# Antibody Fv variants against a Burkholderia multivorans bacteriophage protein

The target is a bacteriophage protein from Burkholderia multivorans.

Target sequence: MPRILAIGIYRVFITAIAVRHETGEVAGYVGRMRVTTRSEGGSAIDVAYLDSIRHANGASFDSELSACDYVEQLALARYDACSPAPSACARQPEV

Starting Fv, numbered sequentially along each chain: VH: EVQLVQSGAEVKKPGESLKISCKGSGYTFSLHTLGWVRQMPGKGLEWMGYIIILVSTAMYSEKFKVQVTISADKSISTAYLQWSSLKASDTAMYYCARITRLSESTYGLDVWGQGTLVTVSS VL: DIVMTQTPLSLSVTPGQPASISCRSSQSLVNSFGNNPLHWYLQKPGQSPQLLIYEASNRFSGVPDRFSGSGSGTDFTLKISRVEAEDVGVYYCMQYRYRTVTFGQGTKVEIK

Predicted complex (target, then binder):
Amino acid sequence: MPRILAIGIYRVFITAIAVRHETGEVAGYVGRMRVTTRSEGGSAIDVAYLDSIRHANGASFDSELSACDYVEQLALARYDACSPAPSACARQPEV
Amino acid sequence: EVQLVQSGAEVKKPGESLKISCKGSGYTFSLHTLGWVRQMPGKGLEWMGYIIILVSTAMYSEKFKVQVTISADKSISTAYLQWSSLKASDTAMYYCARITRLSESTYGLDVWGQGTLVTVSS
Amino acid sequence: DIVMTQTPLSLSVTPGQPASISCRSSQSLVNSFGNNPLHWYLQKPGQSPQLLIYEASNRFSGVPDRFSGSGSGTDFTLKISRVEAEDVGVYYCMQYRYRTVTFGQGTKVEIK
Repeated sequence: MPRILAIGIYRVFITAIAVRHETGEVAGYVGRMRVTTRSEGGSAIDVAYLDSIRHANGASFDSELSACDYVEQLALARYDACSPAPSACARQPEV
Repeated sequence: EVQLVQSGAEVKKPGESLKISCKGSGYTFSLHTLGWVRQMPGKGLEWMGYIIILVSTAMYSEKFKVQVTISADKSISTAYLQWSSLKASDTAMYYCARITRLSESTYGLDVWGQGTLVTVSS
Repeated sequence: DIVMTQTPLSLSVTPGQPASISCRSSQSLVNSFGNNPLHWYLQKPGQSPQLLIYEASNRFSGVPDRFSGSGSGTDFTLKISRVEAEDVGVYYCMQYRYRTVTFGQGTKVEIK
């Protein structure tokens, strides 16, 4: 089940994906993030898609929860805060 | 138990520097955002800004963006609020607070530090 | 910036009687997903603020059911059905619609 959250004008969909050993056992989790916003007509517009999100050192996460928590913080850094001036982000989502 | 413990009260003179701290425990510090709130004597609460600790990105309200520095050291679960040159008008109580997701669409301040009283006088 | 205006700024209440505090925003708080990121905090004398109501109407964990919140858009209300001695303090509304956070001025509640 994806974690869905609102950050400013954006909707962020966060999932954790299992990484498996050759044996089929879960070795860890990586994060995935899809970001949308709404058009003038109310339909969703894709803003970003990031896959295979890991710790900065390249390691996978120990759990789905920790993967999703990490990705949430990245989403906040990118979409809740664009510059020191809060109003700058609200006018110009990246294309 | 989730706790935020702040450094002790400070008495300073105008022009001095200051760095106060906020230490988090009982949760994964680097996986939360942390905010700072000022309360001048006898006055209400004022938002100063926050830090996304994981990526060390600080965001400031317009009023405070050139007056203070917000930072963190993940290795000791500690955030900081810092002035390079204090003014008498900086006399206030300063709170840190954990920002958490309260619902799918909103964040709020669920845990607060005990406050650090900063007194700046000649 | 969104300005939050509370009324009254001071309120004297007989124990056991109801209290009502209004918070008005300078623009609609309804976000693009249909929610109102409007929260209520209580700062008891000599204490840090504590969260009471989040997203206009939801009681935070451990908050007594005598506290309730309502409203949408620009007009919000906090109600205490029966004021108790432990409810004394300053009540703040707070908006967190976007990256900016704004508090109301506070409403001081006293027992008379």

All structures and binding effects described here are computed, and only experiments could confirm them.

## Heavy-chain E104N

Heavy-chain E104N, in CDR-H3, is predicted to improve binding and is carried forward. Glutamate and asparagine both make a backbone-to-backbone hydrogen bond with target A6, so this contact does not explain the gain. A shorter, neutral side chain may sit more easily beside the target strand.

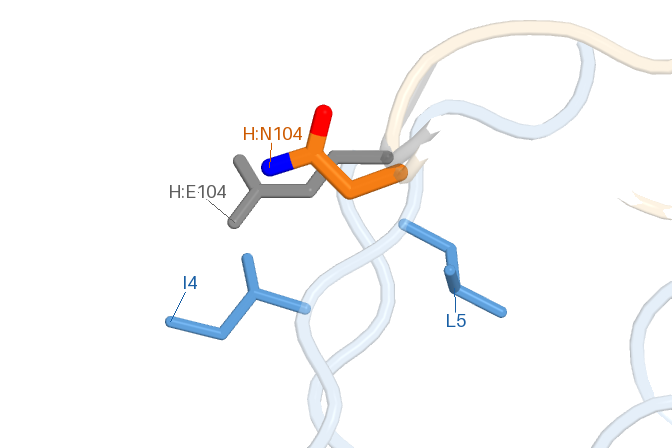
Heavy-chain E104N beside target I4 and L5, with the old side chain in gray, the new one in orange and target residues in blue. Only one of the repeated predictions is pictured each time, with dashes for its possible hydrogen bonds; the description keeps to bonds found in a majority of the models.

## Light-chain R99D

Light-chain R99D, in CDR-L3, is predicted to be severely damaging. In the best design so far, the arginine hydrogen-bonds to the backbone of target A81 and lies against A81, C82 and S83. The mutant cannot be placed reliably on the target, possibly because aspartate loses that reach and brings a negative charge near target D80.

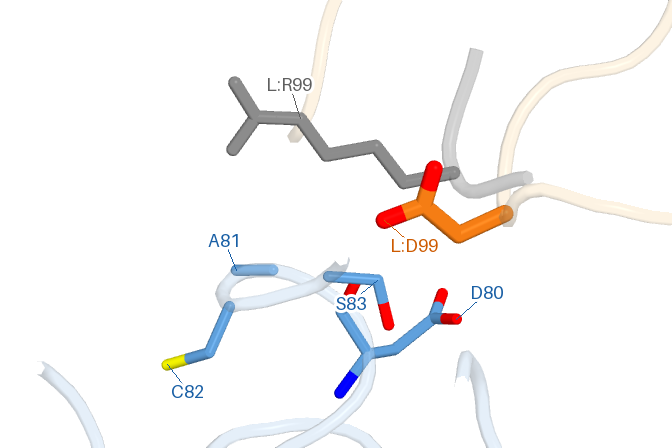
Light-chain R99D with target D80, A81, C82 and S83.

## Heavy-chain Y107R

Heavy-chain Y107R is predicted to be tolerated, with essentially no change in binding. The CDR-H3 tyrosine hydrogen-bonds to target E72 and rests against E72 and L76 on the helix. Arginine keeps the L76 contact and trades the E72 interactions for a salt bridge to target D80, apparently an even exchange. Tyrosine is retained.

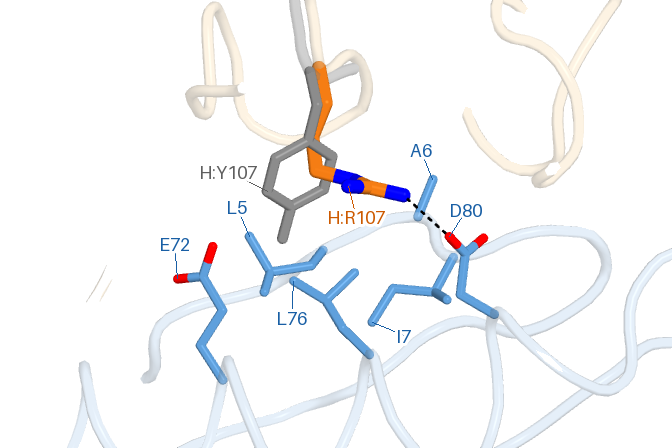
Heavy-chain Y107R with target residues including E72, L76 and D80.

## Heavy-chain Y107A

The heavy-chain Y107A mutant is a poorer predicted binder. Alanine makes no lasting contact with the target, and heavy-chain L31 loses its contact with target D69, although light-chain R99 gains a hydrogen bond to the backbone of target D80. Together with the arginine result, this suggests that the position needs a side chain long enough to reach the helix.

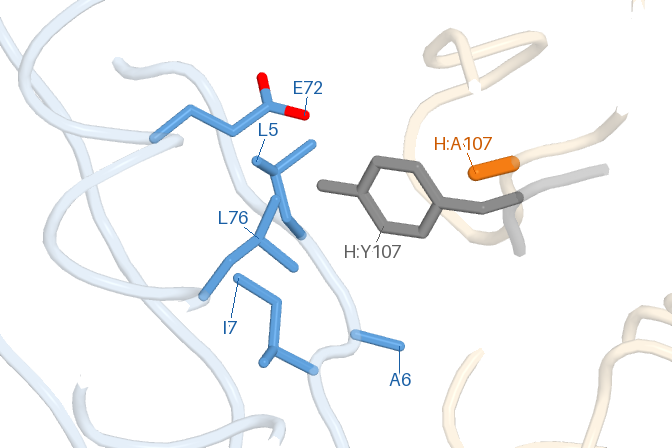
Heavy-chain Y107A with target L5, A6, I7, E72 and L76.

## Light-chain R99Q

Light-chain R99Q is expected to hurt binding. Glutamine lies against target D80 but gives up the hydrogen bond to the A81 backbone and the contacts along A81 to S83. The predicted penalty is smaller than with aspartate, consistent with a neutral side chain being less disruptive than a negative one near target D80.

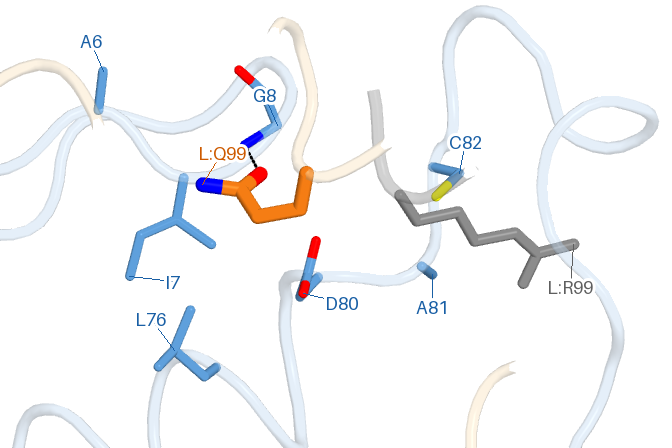
Light-chain R99Q with target residues including D80, A81 and C82.

## Heavy-chain T33S and light-chain S32V

Together, heavy-chain T33S and light-chain S32V are predicted to strengthen binding, and both join the best design so far. In CDR-L1, valine preserves the backbone hydrogen bond to target R11 and adds nonpolar contact with target A6 and I9. In CDR-H1, threonine only grazes target Q73 and L76, and serine grazes just Q73. The valine packing is a plausible source of the gain, but neither mutation is tested alone.

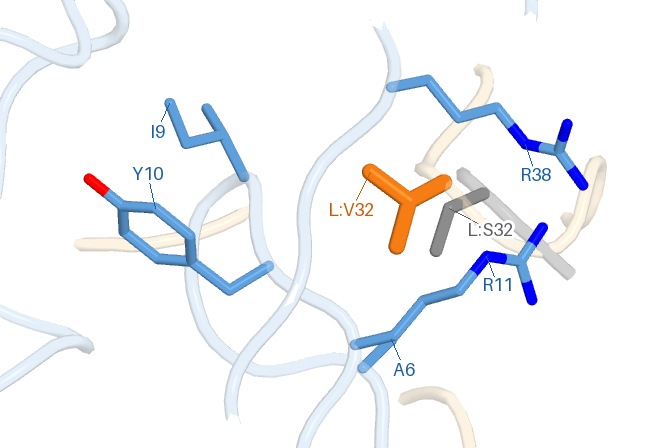
Light-chain S32V with target A6, I9, Y10, R11 and R38.

## Heavy-chain L54F and light-chain R97E

Combining heavy-chain L54F with light-chain R97E gives a much poorer predicted binder. In CDR-H2, phenylalanine keeps the leucine's contacts with target Y70 and Q73 and also reaches L74. In CDR-L3, glutamate loses the arginine's marginal contact with target G8.

Elsewhere, heavy-chain V55 gains contact with target A77, while heavy-chain I52 and N104 lose their packing against target L76 and L5, respectively. The larger ring may shift the fit, or the charge reversal may be unfavorable, and the two effects cannot be separated. Neither mutation is kept.

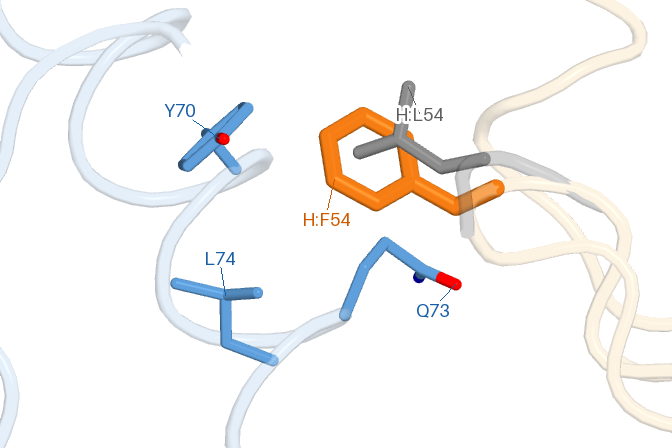
Heavy-chain L54F with target Y70, Q73 and L74.

## Heavy-chain S33D

Heavy-chain S33D is predicted to impair binding sharply. Serine makes only glancing contact with target Q73, yet with aspartate no dependable bound arrangement emerges. A carboxylate may be costly to bury against a helix that already carries the acidic target residues D69, E72 and D80.

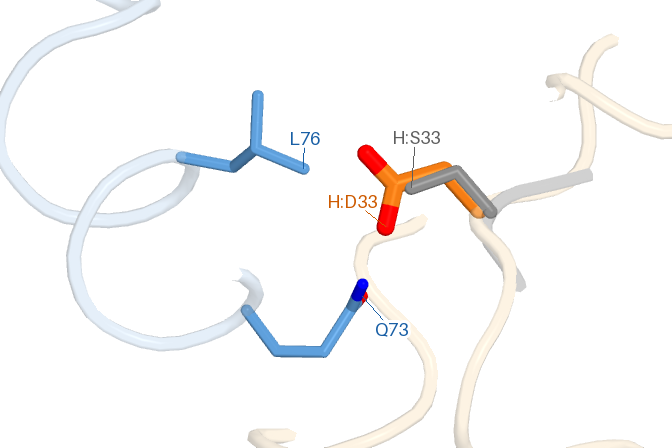
Heavy-chain S33D, overlaid on the earlier design's pose, with target Q73 and L76.

## Heavy-chain N104E and light-chain F33Y

The mutant carrying heavy-chain N104E and light-chain F33Y is predicted to bind far more weakly. Asparagine lies against target L5 and shares a backbone hydrogen bond with A6, whereas the restored glutamate only skims I4 to A6. The CDR-L1 phenylalanine covers target I4, L5, A6 and R11. Tyrosine loses R11 but adds hydrogen bonds to the backbone of I4 and L5.

Heavy-chain S33 also gains a hydrogen bond to target Q73, and heavy-chain R101 gains packing against target R3, but the new contacts evidently do not compensate. The earlier E104N result suggests that the reversion contributes, while the effect of F33Y alone remains unknown. Both mutations are dropped.

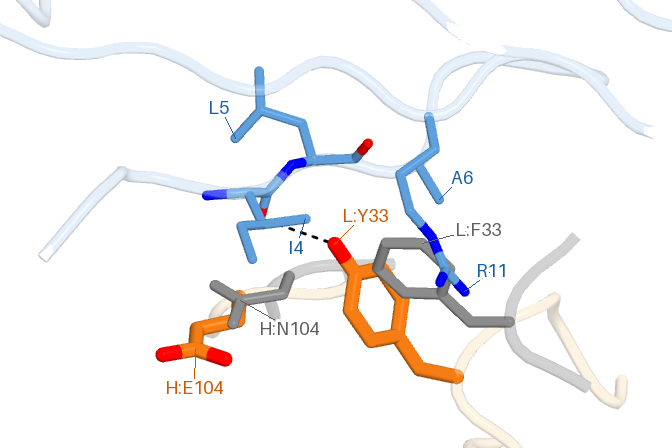
Light-chain F33Y and heavy-chain N104E with target I4, L5, A6 and R11.

## Heavy-chain L34V

Heavy-chain L34V is predicted to be advantageous and is carried forward. Neither residue makes steady contact with the target, so the contacts offer no explanation. The smaller side chain may alter how CDR-H1 settles on the antibody core.

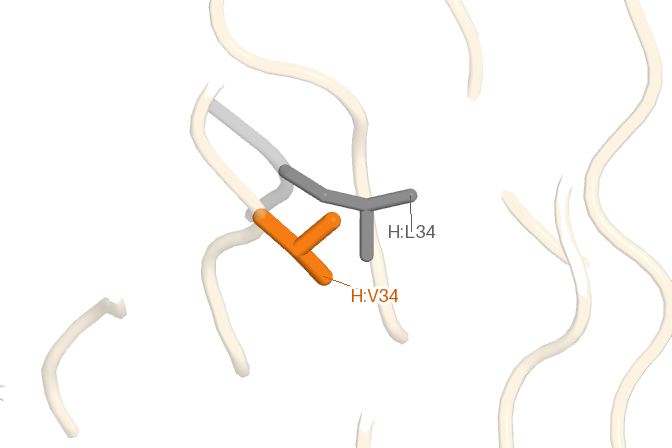
Heavy-chain L34V, with no target residue near enough to be shown.

## Light-chain Y98F

Light-chain Y98F leaves predicted binding about the same. The CDR-L3 tyrosine rests on target G8 and I9, while phenylalanine has no persistent target contact. Those loop contacts therefore seem to contribute little. The best design so far keeps tyrosine.

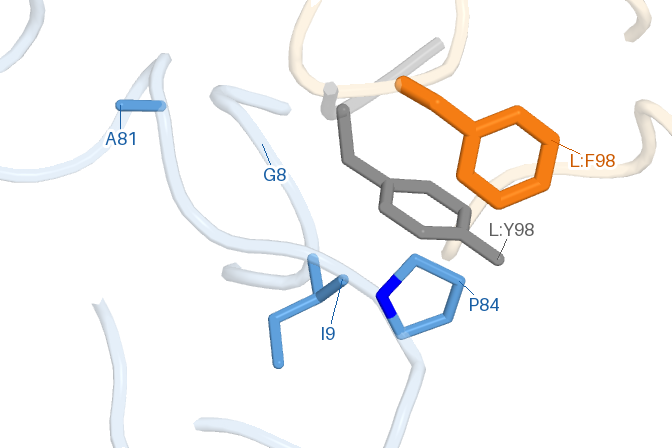
Light-chain Y98F with target G8, I9, A81 and P84.

## Heavy-chain L54T and R101W

Heavy-chain L54T and R101W together are expected to hurt binding greatly. In the best design so far, the leucine sits against target Y70 and Q73, and the CDR-H3 arginine contacts target L5 and forms a salt bridge with E72. The mutant has no reliably modelled position on the target. Reduced nonpolar contact, a missing salt bridge and the bulk of tryptophan could each contribute.

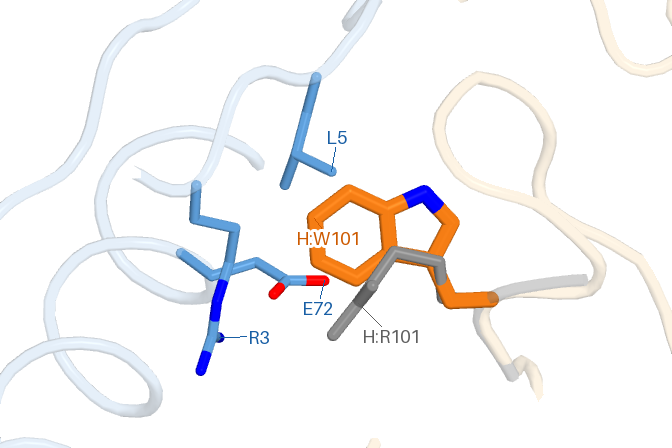
Heavy-chain R101W, overlaid on the earlier design's pose, with target R3, L5 and E72.

## Light-chain T100P

Light-chain T100P yields a better predicted binder, which becomes the best design so far. Neither threonine nor proline engages the target steadily. However, the adjacent light-chain R99 now lies against target D80 and forms a salt bridge with it, while light-chain Y98 loses contact with target I9. Proline restricts the backbone and may hold CDR-L3 in a shape that directs the arginine toward D80.

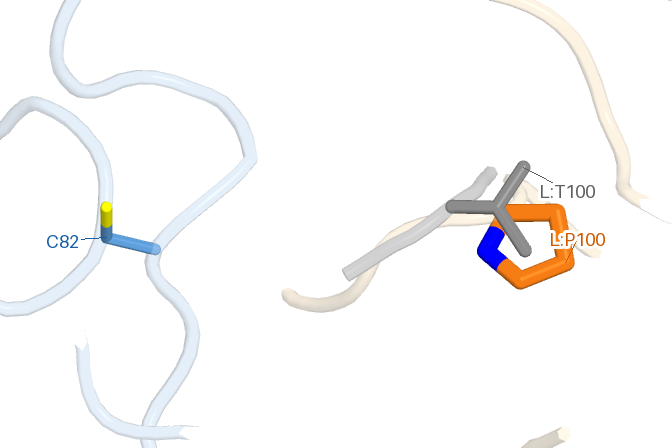
Light-chain T100P with target C82.

## Light-chain R99S

Light-chain R99S is predicted to weaken binding substantially. Serine cannot form the salt bridge with target D80 and only brushes D80 and A81, where arginine packs closely. Light-chain Y98 also loses contact with target P84. As with aspartate and glutamine, the result suggests that this position benefits from a long, positively charged side chain.

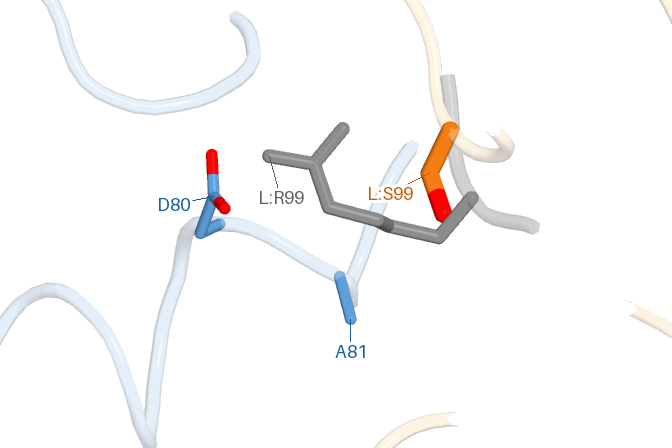
Light-chain R99S with target D80 and A81.

## Heavy-chain S105W

Heavy-chain S105W is predicted to be highly damaging. Tryptophan presses against target A6, which serine scarcely reaches, but the neighboring heavy-chain N104 loses its backbone hydrogen bond to that residue. Heavy-chain R101 gains packing against target R3 and loses it against E72, and light-chain Y98 parts from target P84. The bulky ring probably pushes CDR-H3 out of its pairing with the target strand.

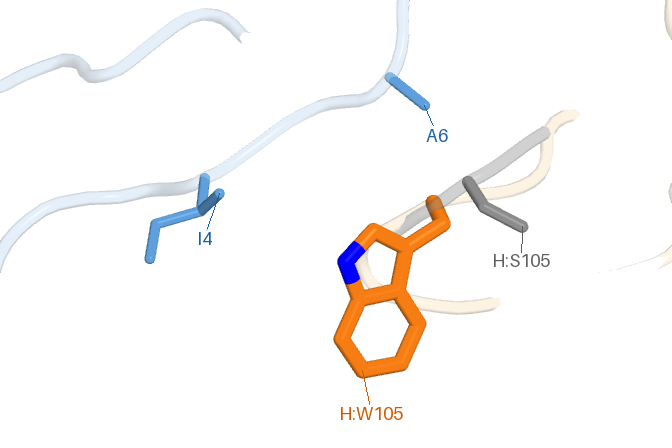
Heavy-chain S105W with target I4 and A6.

## Heavy-chain R101N

The heavy-chain R101N mutant is a far poorer predicted binder. Asparagine hydrogen-bonds to target E72 but lacks the arginine's salt bridge and its packing against L5 and E72. Heavy-chain V55 and light-chain R99 also lose their packing against target Y70 and D80, respectively. Arginine's reach and charge appear to outweigh any repulsion from the nearby target R3.

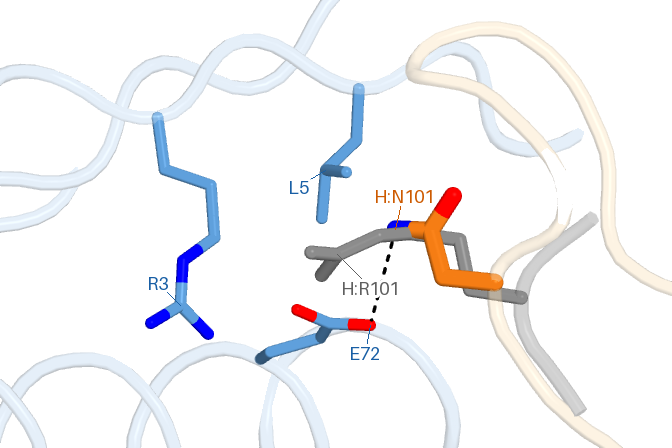
Heavy-chain R101N with target R3, L5 and E72.

## Final design

The best design overall carries heavy-chain T33S, L34V and E104N with light-chain S32V and T100P. It is a far better predicted binder than the starting Fv, and its interface is modelled with confidence.

Final Fv: VH: EVQLVQSGAEVKKPGESLKISCKGSGYTFSLHSVGWVRQMPGKGLEWMGYIIILVSTAMYSEKFKVQVTISADKSISTAYLQWSSLKASDTAMYYCARITRLSNSTYGLDVWGQGTLVTVSS VL: DIVMTQTPLSLSVTPGQPASISCRSSQSLVNVFGNNPLHWYLQKPGQSPQLLIYEASNRFSGVPDRFSGSGSGTDFTLKISRVEAEDVGVYYCMQYRYRPVTFGQGTKVEIK

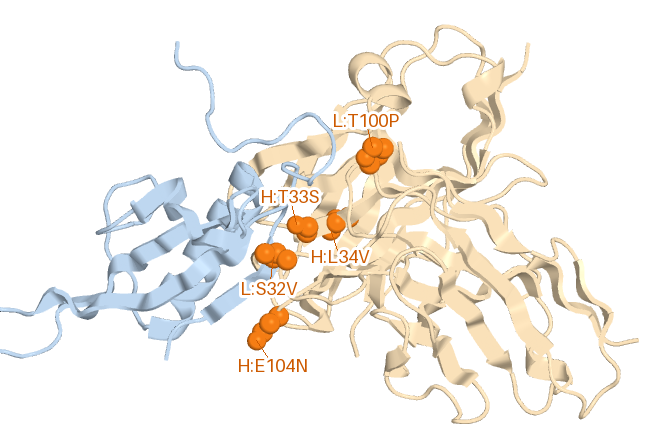
The whole final complex, with the target in pale blue, the binder in pale orange and side chains that differ from the start as orange spheres.

## What the predictions favor

Along the target helix, the predictions favor long, positive side chains opposite acidic residues, with heavy-chain R101 at target E72 and light-chain R99 at target D80. Heavy-chain position 107 needs enough reach to meet target L76 and a polar partner, which tyrosine or arginine provides. Heavy-chain I52, L54, V55, T57 and M59 cover target Y70, Q73, L76 and A77, although their individual contributions are untested.

Along the target strands, the favored arrangement has neutral heavy-chain N104 paired with the backbone of target A6, and nonpolar light-chain V32 and F33 against target A6 and R11. Valine at heavy-chain position 34 and proline at light-chain position 100 are also expected to help, probably by shaping their loops.

The predictions argue against shorter neutral or acidic replacements for either key arginine, alanine at heavy-chain position 107, and acidic residues at heavy-chain positions 33 and 104. Heavy-chain position 105 is best kept small, since tryptophan's extra contact comes with the loss of the modelled backbone pairing beside it.